A binder for this DsrE family protein from Succinivibrio faces a mixed surface, where exposed leucine, valine and methionine side chains lie among glutamates, lysines and open backbone groups. Covering the greasy parts is favorable, but polar groups that lose their water need new partners.

Target sequence: MELLIIVKSSACNCVSHNTVKYIVQKAYEEKLNIKGIFFRYDATSITSVEMEKRSDLYGIQKTYTDLYEKYKIPMYVCGGDLQEKGISVESIEKSFTLSGNAELSMMISSCDKVLEL

Starting nanobody: QVQLQESGGGLVQPGGSLRLSCAASGSGFRPYTMGWYRQVPGKERELVATISDRGRTNFADSARGRFTISRGNAKNTVYLQMNNLKPEDTAVYYCWSLVKGDEFSDTWGQGTQVTVSS

The predicted pose of the binder on its target:
């Protein structure tokens, strides 16, 4: 089984992000594959070092960068959503990769389950 | 409007190597993430490899260790070096790119055939 996680919740929704962390940890314990974590909408602020400097993002950026360092899960952020939120693409933390809607569509169609949080 | 032009496909024997190239052309755009997907007829298009504008790479498990991806100095060109090719690598290989003109968009090339057969 291969899982895609789409994160939509802003950094202040700690429950959603703690849930993602738990799901990732359990997936690796059960040897399930995670295709990636894709950040959209309000969650795109989590990927910015400039937003981190302004608000600490409630520690959520570090939560995700720690997951990346430990599990090497690909992490993506929607470029269009960043632009709509006025977030500079140059401010995106190095663990996240800019992506777009066509690539997301292929990820959705190629995995067994999609979780949106 | 940006256009992606693939080249380097062809017929190769098992164990052989090919190098695919993709050049983004057009005016008023900046490419960000670029990469390669592939498609076997009757199946969905699948990731092979991507490389960000900062050089971070991502590989499908089937490609890891055998393929490498790089960008040209101007960042408008992406290369896929494919080594130790196997019959299951036979597919149409599509270039993909996230680009920004006035707005972000992602787009596909026309595809180049890779056939691994003895």
């Amino acid at each position: 089984m291969e899982l895609l996680i789409i994160v939509k919740s802003s950094a202040c929704n700690c429950v959603s992000h703690n849930t993602v962390k738990y799901i990732v940890q359990k997936a690796y314990e059960e040897k399930l594959n995670i295709k990636g974590i894709f950040f959209r909408y309000d969650a795109t602020s989590i990927t910015s070092v400039e937003m981190e400097k302004r608000s600490d993002l409630y520690g959520i950026q570090k939560t995700y960068t720690d997951l990346y360092e430990k599990y090497k899960i690909p992490m993506y952020v929607c470029g269009g959503d960043l632009q709509e939120k006025g977030i500079s693409v140059e401010s995106i933390e190095k663990s996240f990769t800019l992506s777009g809607n066509a690539e997301l569509s292929m990820m959705i169609s190629s995995c067994d389950k999609v979780l949106e949080l | 409007q940006v256009q992606l032009q693939e080249s380097g496909g062809g017929l190769v024997q098992p164990g052989g190597s090919l190098r695919l190239s993709c050049a983004a052309s057009g005016s008023g755009f900046r490419p960000y993430t670029m990469g390669w997907y592939r498609q076997v007829p009757g199946k969905e298009r699948e990731l092979v490899a991507t490389i960000s504008d900062r050089g971070r790479t991502n590989f499908a498990d089937s490609a890891r260790g055998r393929f490498t991806i790089s960008r040209g100095n101007a960042k408008n060109t992406v290369y896929l070096q494919m080594n130790n090719l196997k019959p299951e690598d036979t597919a149409v290989y599509y270039c993909w790119s996230l680009v920004k003109g006035d707005e972000f968009s992602d787009t596909w090339g026309q595809g180049t055939q890779v056939t691994v057969s003895s």

All structures and outcomes here are computed predictions, and experiments might show different effects. Numbering runs sequentially along each chain, without an antibody scheme. Edited residues belong to the binder, and the residues they touch belong to the target.

The starting nanobody is the first baseline. The first candidate changes Asp106 to Ser in CDR3, where the aspartate rests against Gly100 and Ala102 and hydrogen bonds to the backbone of Ala102 and Glu103. The edit is predicted to be tolerated, but is not kept. Serine bonds to target Glu103, and new hydrogen bonds elsewhere may offset the lost contacts.

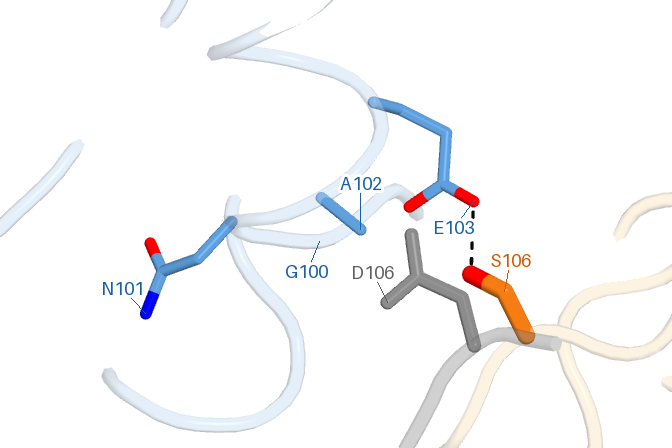
Asp106 to Ser near target Gly100, Ala102 and Glu103, with the old side chain gray, the new orange and the target blue. The close-ups each come from a single predicted structure, whose polar contacts are dashed; the text follows the consensus of the predictions, so the two can differ.

Next come Arg54 to Gly in CDR2 and Phe104 to Lys in CDR3. The arginine bonds to the Ile92 backbone, while the phenylalanine covers Gly79, Gly80, Gln83 and Val89. This candidate ranks far lower, with no reliable pose. A charge on a largely nonpolar patch and a looser CDR2 could both contribute.

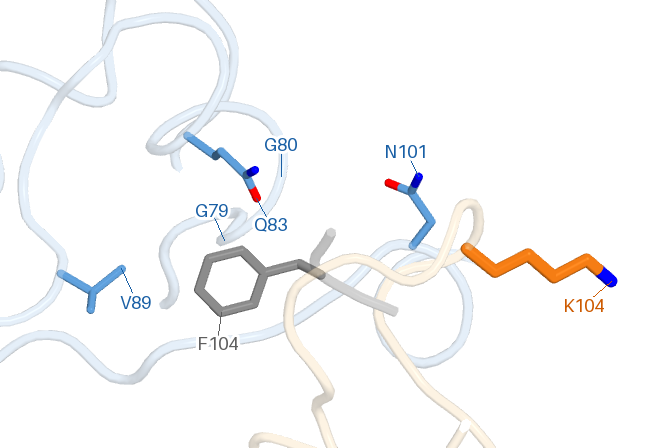
Phe104 to Lys beside target Gly79, Gln83 and Val89.

Another candidate pairs Pro31 to Val, at a CDR1 position without steady contact, with Phe104 to Gln, replacing the same ring. It is predicted to bind far better and becomes the baseline. Glutamine touches Gly79 and retains a backbone hydrogen bond to Gln83. The pose shifts, bringing the binder's framework Leu47 onto target Ala102, Glu103 and Met106. That packing may explain the gain, though neither edit is isolated.

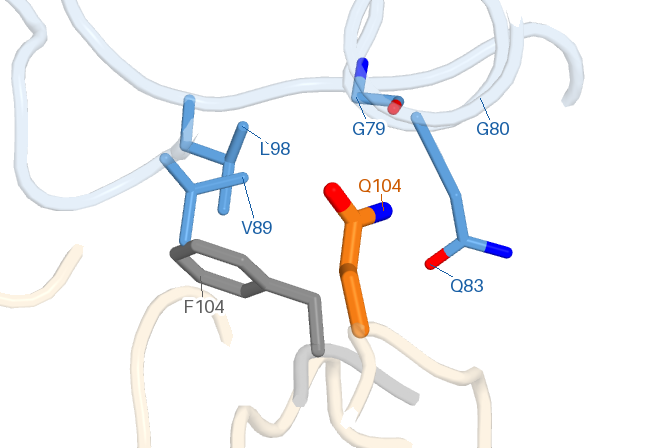
Phe104 to Gln among target Gly79, Gln83, Val89 and Leu98.

Arg56 to Leu alters a CDR2 residue now lying against Pro74 and Tyr76. The result is a better predicted binder, and the edit is carried forward. Leucine keeps both contacts and adds Thr97, probably suiting these ring surfaces better than a charged chain. Binder Asn58 also gains target Lys35 and Met107, and binder Arg64 no longer sits near the like charge of Lys35.

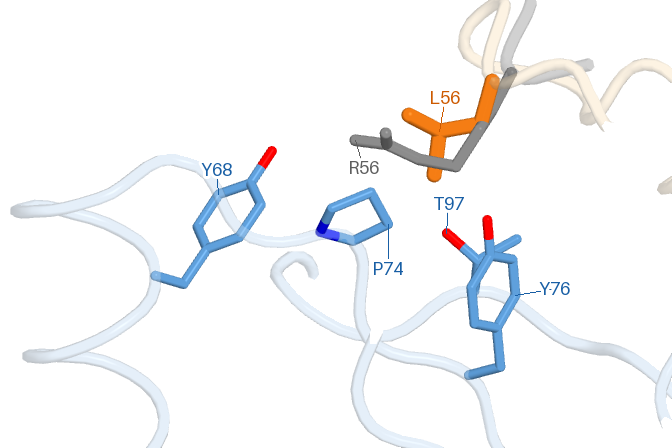
Arg56 to Leu beside target Pro74, Tyr76 and Thr97.

Also in CDR2, Ser52 to Thr accompanies Arg54 to Leu. The serine grazes Thr97, and the arginine now lies against Lys94, bonding to its backbone. The pair is predicted to be severely damaging, and no convincing pose emerges. Crowding by the branched threonine is one possible cause.

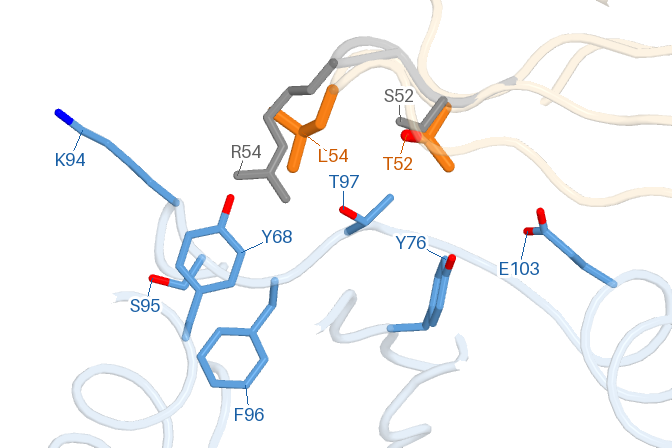
Ser52 to Thr and Arg54 to Leu near target Lys94 and Thr97.

Thr50 to Tyr and Leu56 to Met replace a hydrogen-bond partner of target Glu103 and the leucine over Pro74, Tyr76 and Thr97. Predicted binding is far worse. With no dependable pose, it is only an inference that tyrosine is too large for the threonine's place.

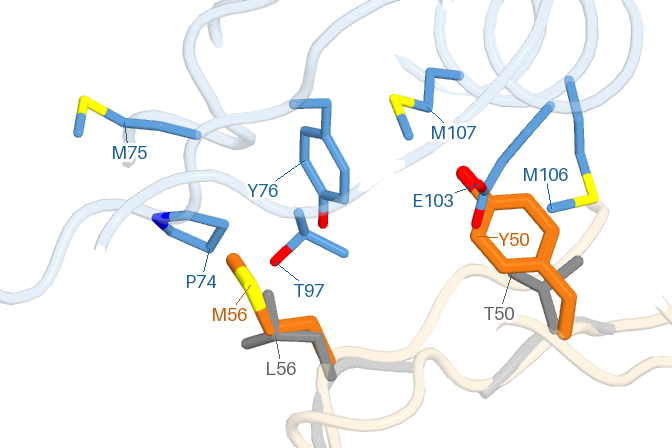
Thr50 to Tyr and Leu56 to Met near target Pro74, Tyr76 and Glu103.

Asp53 to Glu, at a CDR2 position lacking steady contact, comes with Gln104 to Phe, where glutamine touches only Gly79. This candidate ranks far higher, and both edits enter the baseline. The restored ring covers Gly79, Val89 and target Leu98, and its backbone bonds to Gln83. Burying that patch is a plausible benefit, although Glu53, still without a steady partner, may help indirectly.

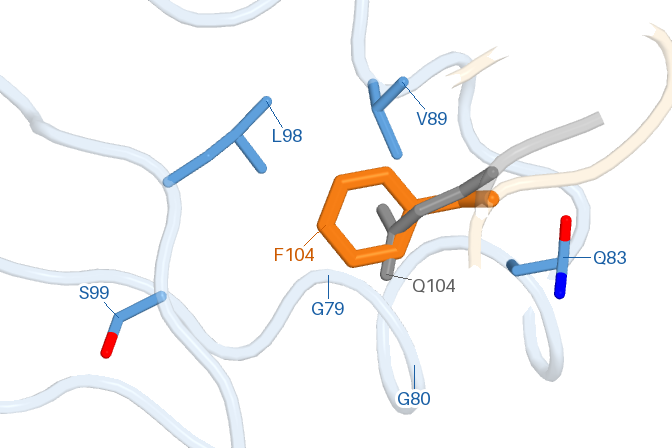
Gln104 to Phe among target Gly79, Gln83, Val89 and Leu98.

Thr50 to Arg and Phe104 to Trp enlarge both the threonine against target Glu103 and Met106 and the ring on the Val89 patch. They make a poorer predicted binder. Arginine forms a salt bridge with Glu103 and tryptophan spreads onto Gly80 and Gln83, but the pose shifts and binder Leu47 loses Ala102 and Met106. Local gains apparently come at the expense of overall fit.

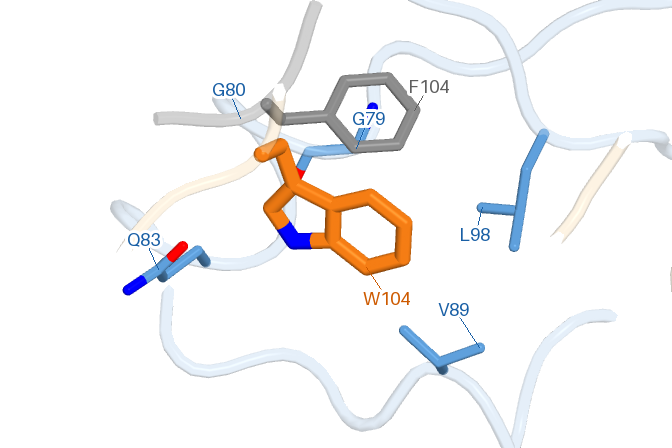
Phe104 to Trp beside target Gly79, Gly80, Gln83 and Val89.

Ser52 to Val changes the residue brushing Thr97, while Asn58 to Trp replaces a CDR2 amide that bonds to Lys35, Tyr76 and Glu103 and touches Met107. The candidate ranks much lower and cannot be placed with confidence. Tryptophan probably cannot reproduce that compact polar network, and valine may add crowding.

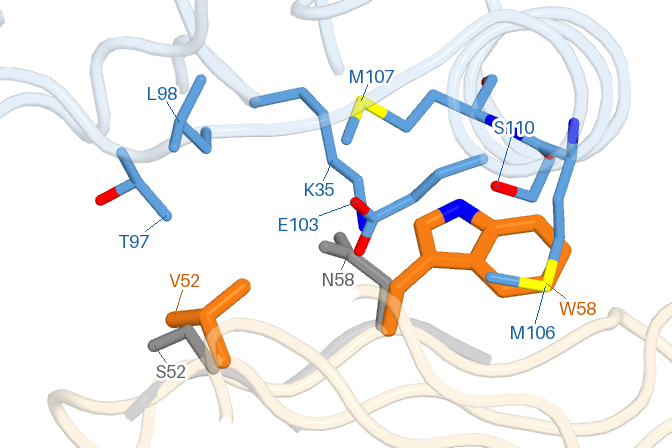
Ser52 to Val and Asn58 to Trp near target Lys35, Thr97 and Glu103.

Arg54 to Tyr is combined with Glu103 to Leu in the binder's CDR3. The arginine bonds to Thr97 and the Lys94 backbone, whereas the glutamate only skims Gln83. The combination is predicted to bind far worse. Tyrosine just reaches Val89 and Glu90, and leucine still skims Gln83. A shifted pose, the likely problem, costs binder Leu47 part of its packing and binder Thr50 its hydrogen bond.

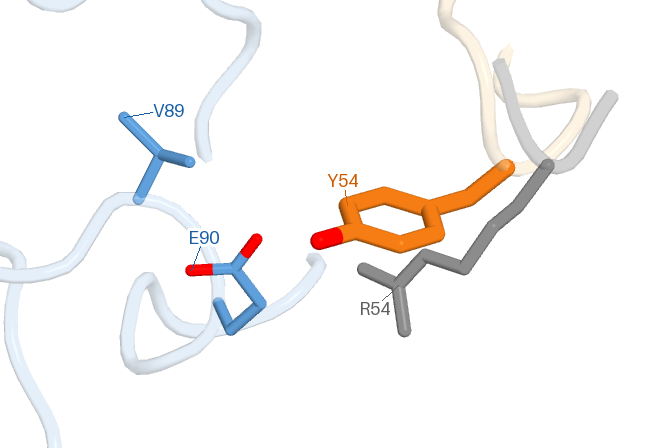
Arg54 to Tyr with target Val89 and Glu90.

The same two residues, with the same contacts, next undergo Arg54 to His and Glu103 to Gln. This candidate ranks about level, leaving the baseline in place. Histidine has no steady partner, while glutamine bonds to Gln83. Either the arginine's bonds are dispensable or the new one compensates.

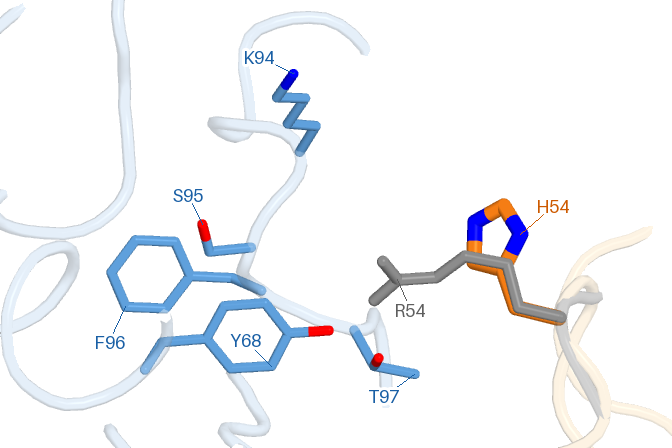
Arg54 to His near target Tyr68, Lys94 and Thr97.

Tyr32 to Lys replaces a CDR1 ring resting on target Leu98. This single edit is predicted to be very damaging. Lysine hardly reaches Glu90, and binder Arg64 loses its links to target Glu2 and Ser110. A flexible, charged chain seems a poor cover for leucine.

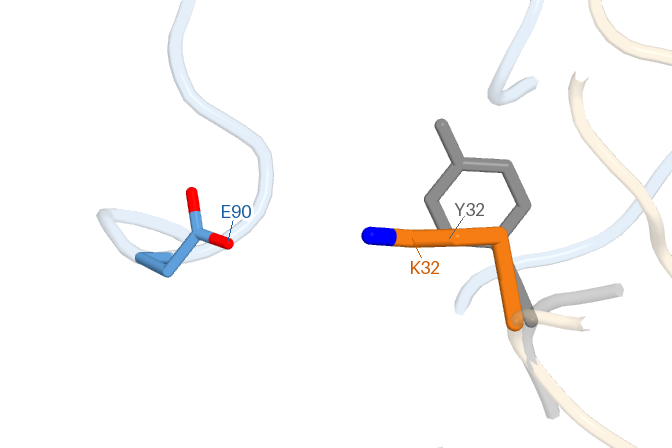
Tyr32 to Lys with target Glu90.

Thr33 to Met in CDR1 is paired with Phe104 to Trp. The threonine bonds to the backbone of target Leu98, part of the patch under the phenylalanine. The candidate is a far poorer predicted binder, without a trustworthy pose. Methionine lacks a hydroxyl for that bond, which may compound any cost of the larger ring.

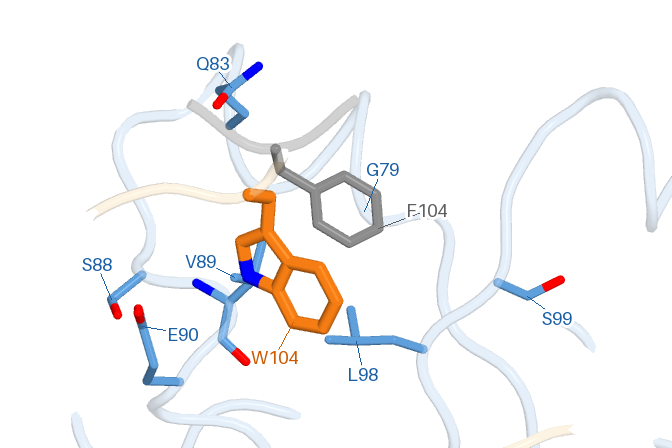
Phe104 to Trp near target Gly79, Val89 and Leu98.

In CDR3, Lys100 to Arg joins Phe104 to Arg. The lysine lies on Val89 and forms a salt bridge with Glu90, beside the phenylalanine's patch. This candidate ranks lower. Arg100 makes only a backbone bond to Gln83, and Arg104 has no steady contact, so losing both the bridge and the nonpolar cover probably matters.

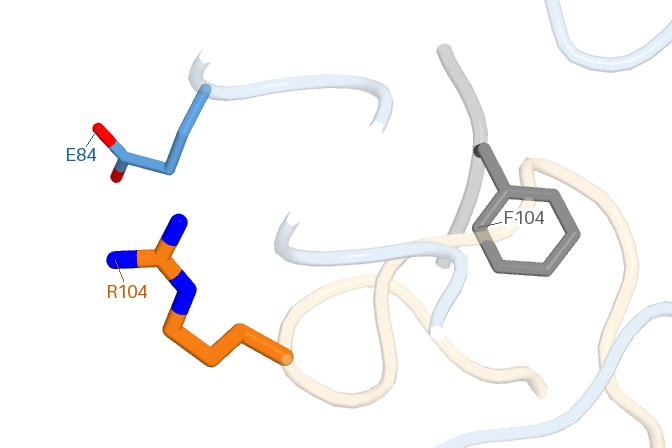
Phe104 to Arg with target Glu84.

Tyr32 to Leu puts an aliphatic side chain in place of the ring on target Leu98. The edit is predicted to make binding much worse. Leucine scarcely meets that residue, and the pose shifts, disrupting contacts of binder Leu47 and Thr50. Together with the lysine result, this suggests that tyrosine's reach and shape matter beyond hydrophobicity.

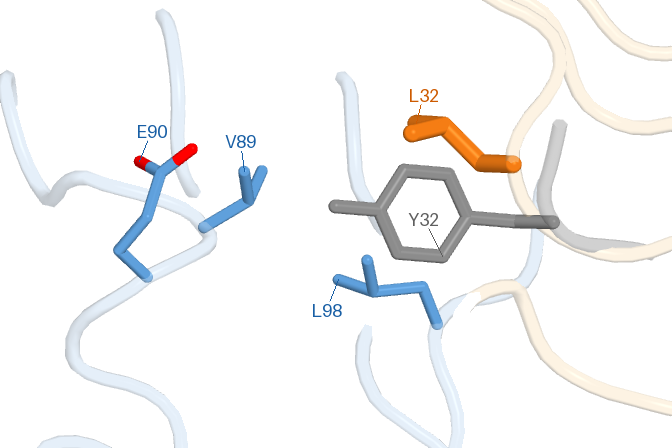
Tyr32 to Leu near target Val89, Glu90 and Leu98.

Phe59 to Pro in CDR2 and binder Glu103 to Asp change residues in marginal contact, the first with Met106 and Ser110, the second with Gln83. The pair ranks far lower. Aspartate bonds to Gln83, but proline has no steady contact, and a shifted pose again disturbs binder Leu47 and Thr50. Proline may distort the backbone beside binder Asn58.

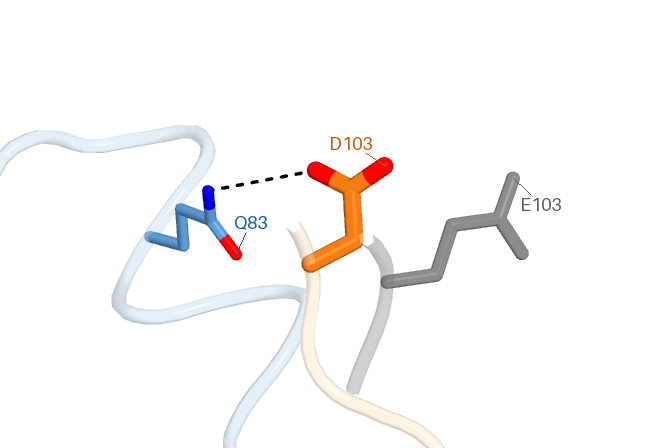
Binder Glu103 to Asp with target Gln83.

Ser52 to Val, at the edge of Thr97, now accompanies Leu98 to Pro in the binder's CDR3, where leucine leans on Ser99. These edits are predicted to be highly damaging, and the pose is uncertain. Proline removes a backbone hydrogen-bond donor and could deform the loop, though valine may share the blame.

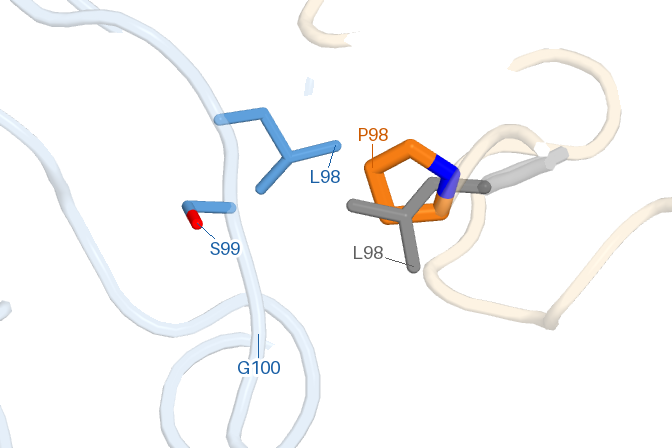
Binder Leu98 to Pro near target Leu98, Ser99 and Gly100.

Ser52 to Asp and Leu56 to Thr replace the light contact with Thr97 and the packing against Pro74 and Tyr76. The candidate is predicted to bind far worse. It adopts a different pose in which neither new residue holds a contact, perhaps because added charge and reduced hydrocarbon surface spoil the fit of CDR2.

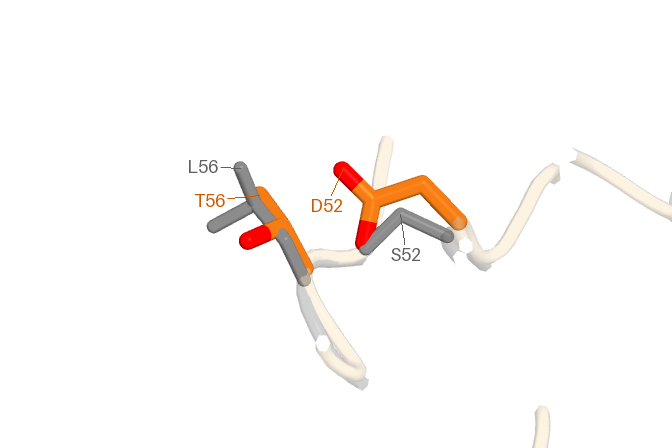
Close-up of the binder edits Ser52 to Asp and Leu56 to Thr.

The best design overall carries Pro31 to Val, Asp53 to Glu and Arg56 to Leu, with Phe104 restored. It ranks far higher than the start, and its interface is predicted with confidence.

Final sequence: QVQLQESGGGLVQPGGSLRLSCAASGSGFRVYTMGWYRQVPGKERELVATISERGLTNFADSARGRFTISRGNAKNTVYLQMNNLKPEDTAVYYCWSLVKGDEFSDTWGQGTQVTVSS

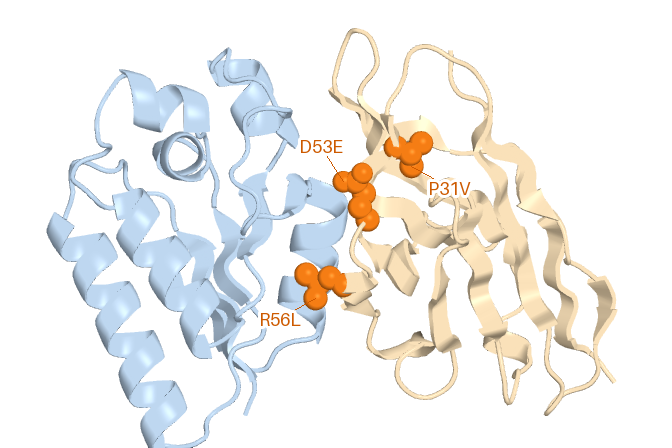
The final complex, with the target pale blue, the binder pale orange and side chains differing from the start as orange spheres.

The predictions favor well-fitted cover for the target's nonpolar patches: aromatic Tyr32 and Phe104 around target Leu98 and Val89, Leu56 on target Pro74 and Tyr76, and framework Leu47 on the helix bearing target Met106. Single edits support the choices at binder positions 32 and 56, while the others rest on paired edits or modelled contacts.

Between these patches they favor compact polar side chains, with binder Thr33 bonding to the target's Leu98 backbone and binder Thr50 and Asn58 serving its Glu103. Binder Lys100 and Arg64 supply charges to match target Glu90 and Glu2. The predictions disfavor candidates with extra bulk at binder positions 33, 50, 52 or 58, a positive charge at 104, or proline at 59 or 98. Added local contacts appear to be worth little when they move the binder off the packing it already has.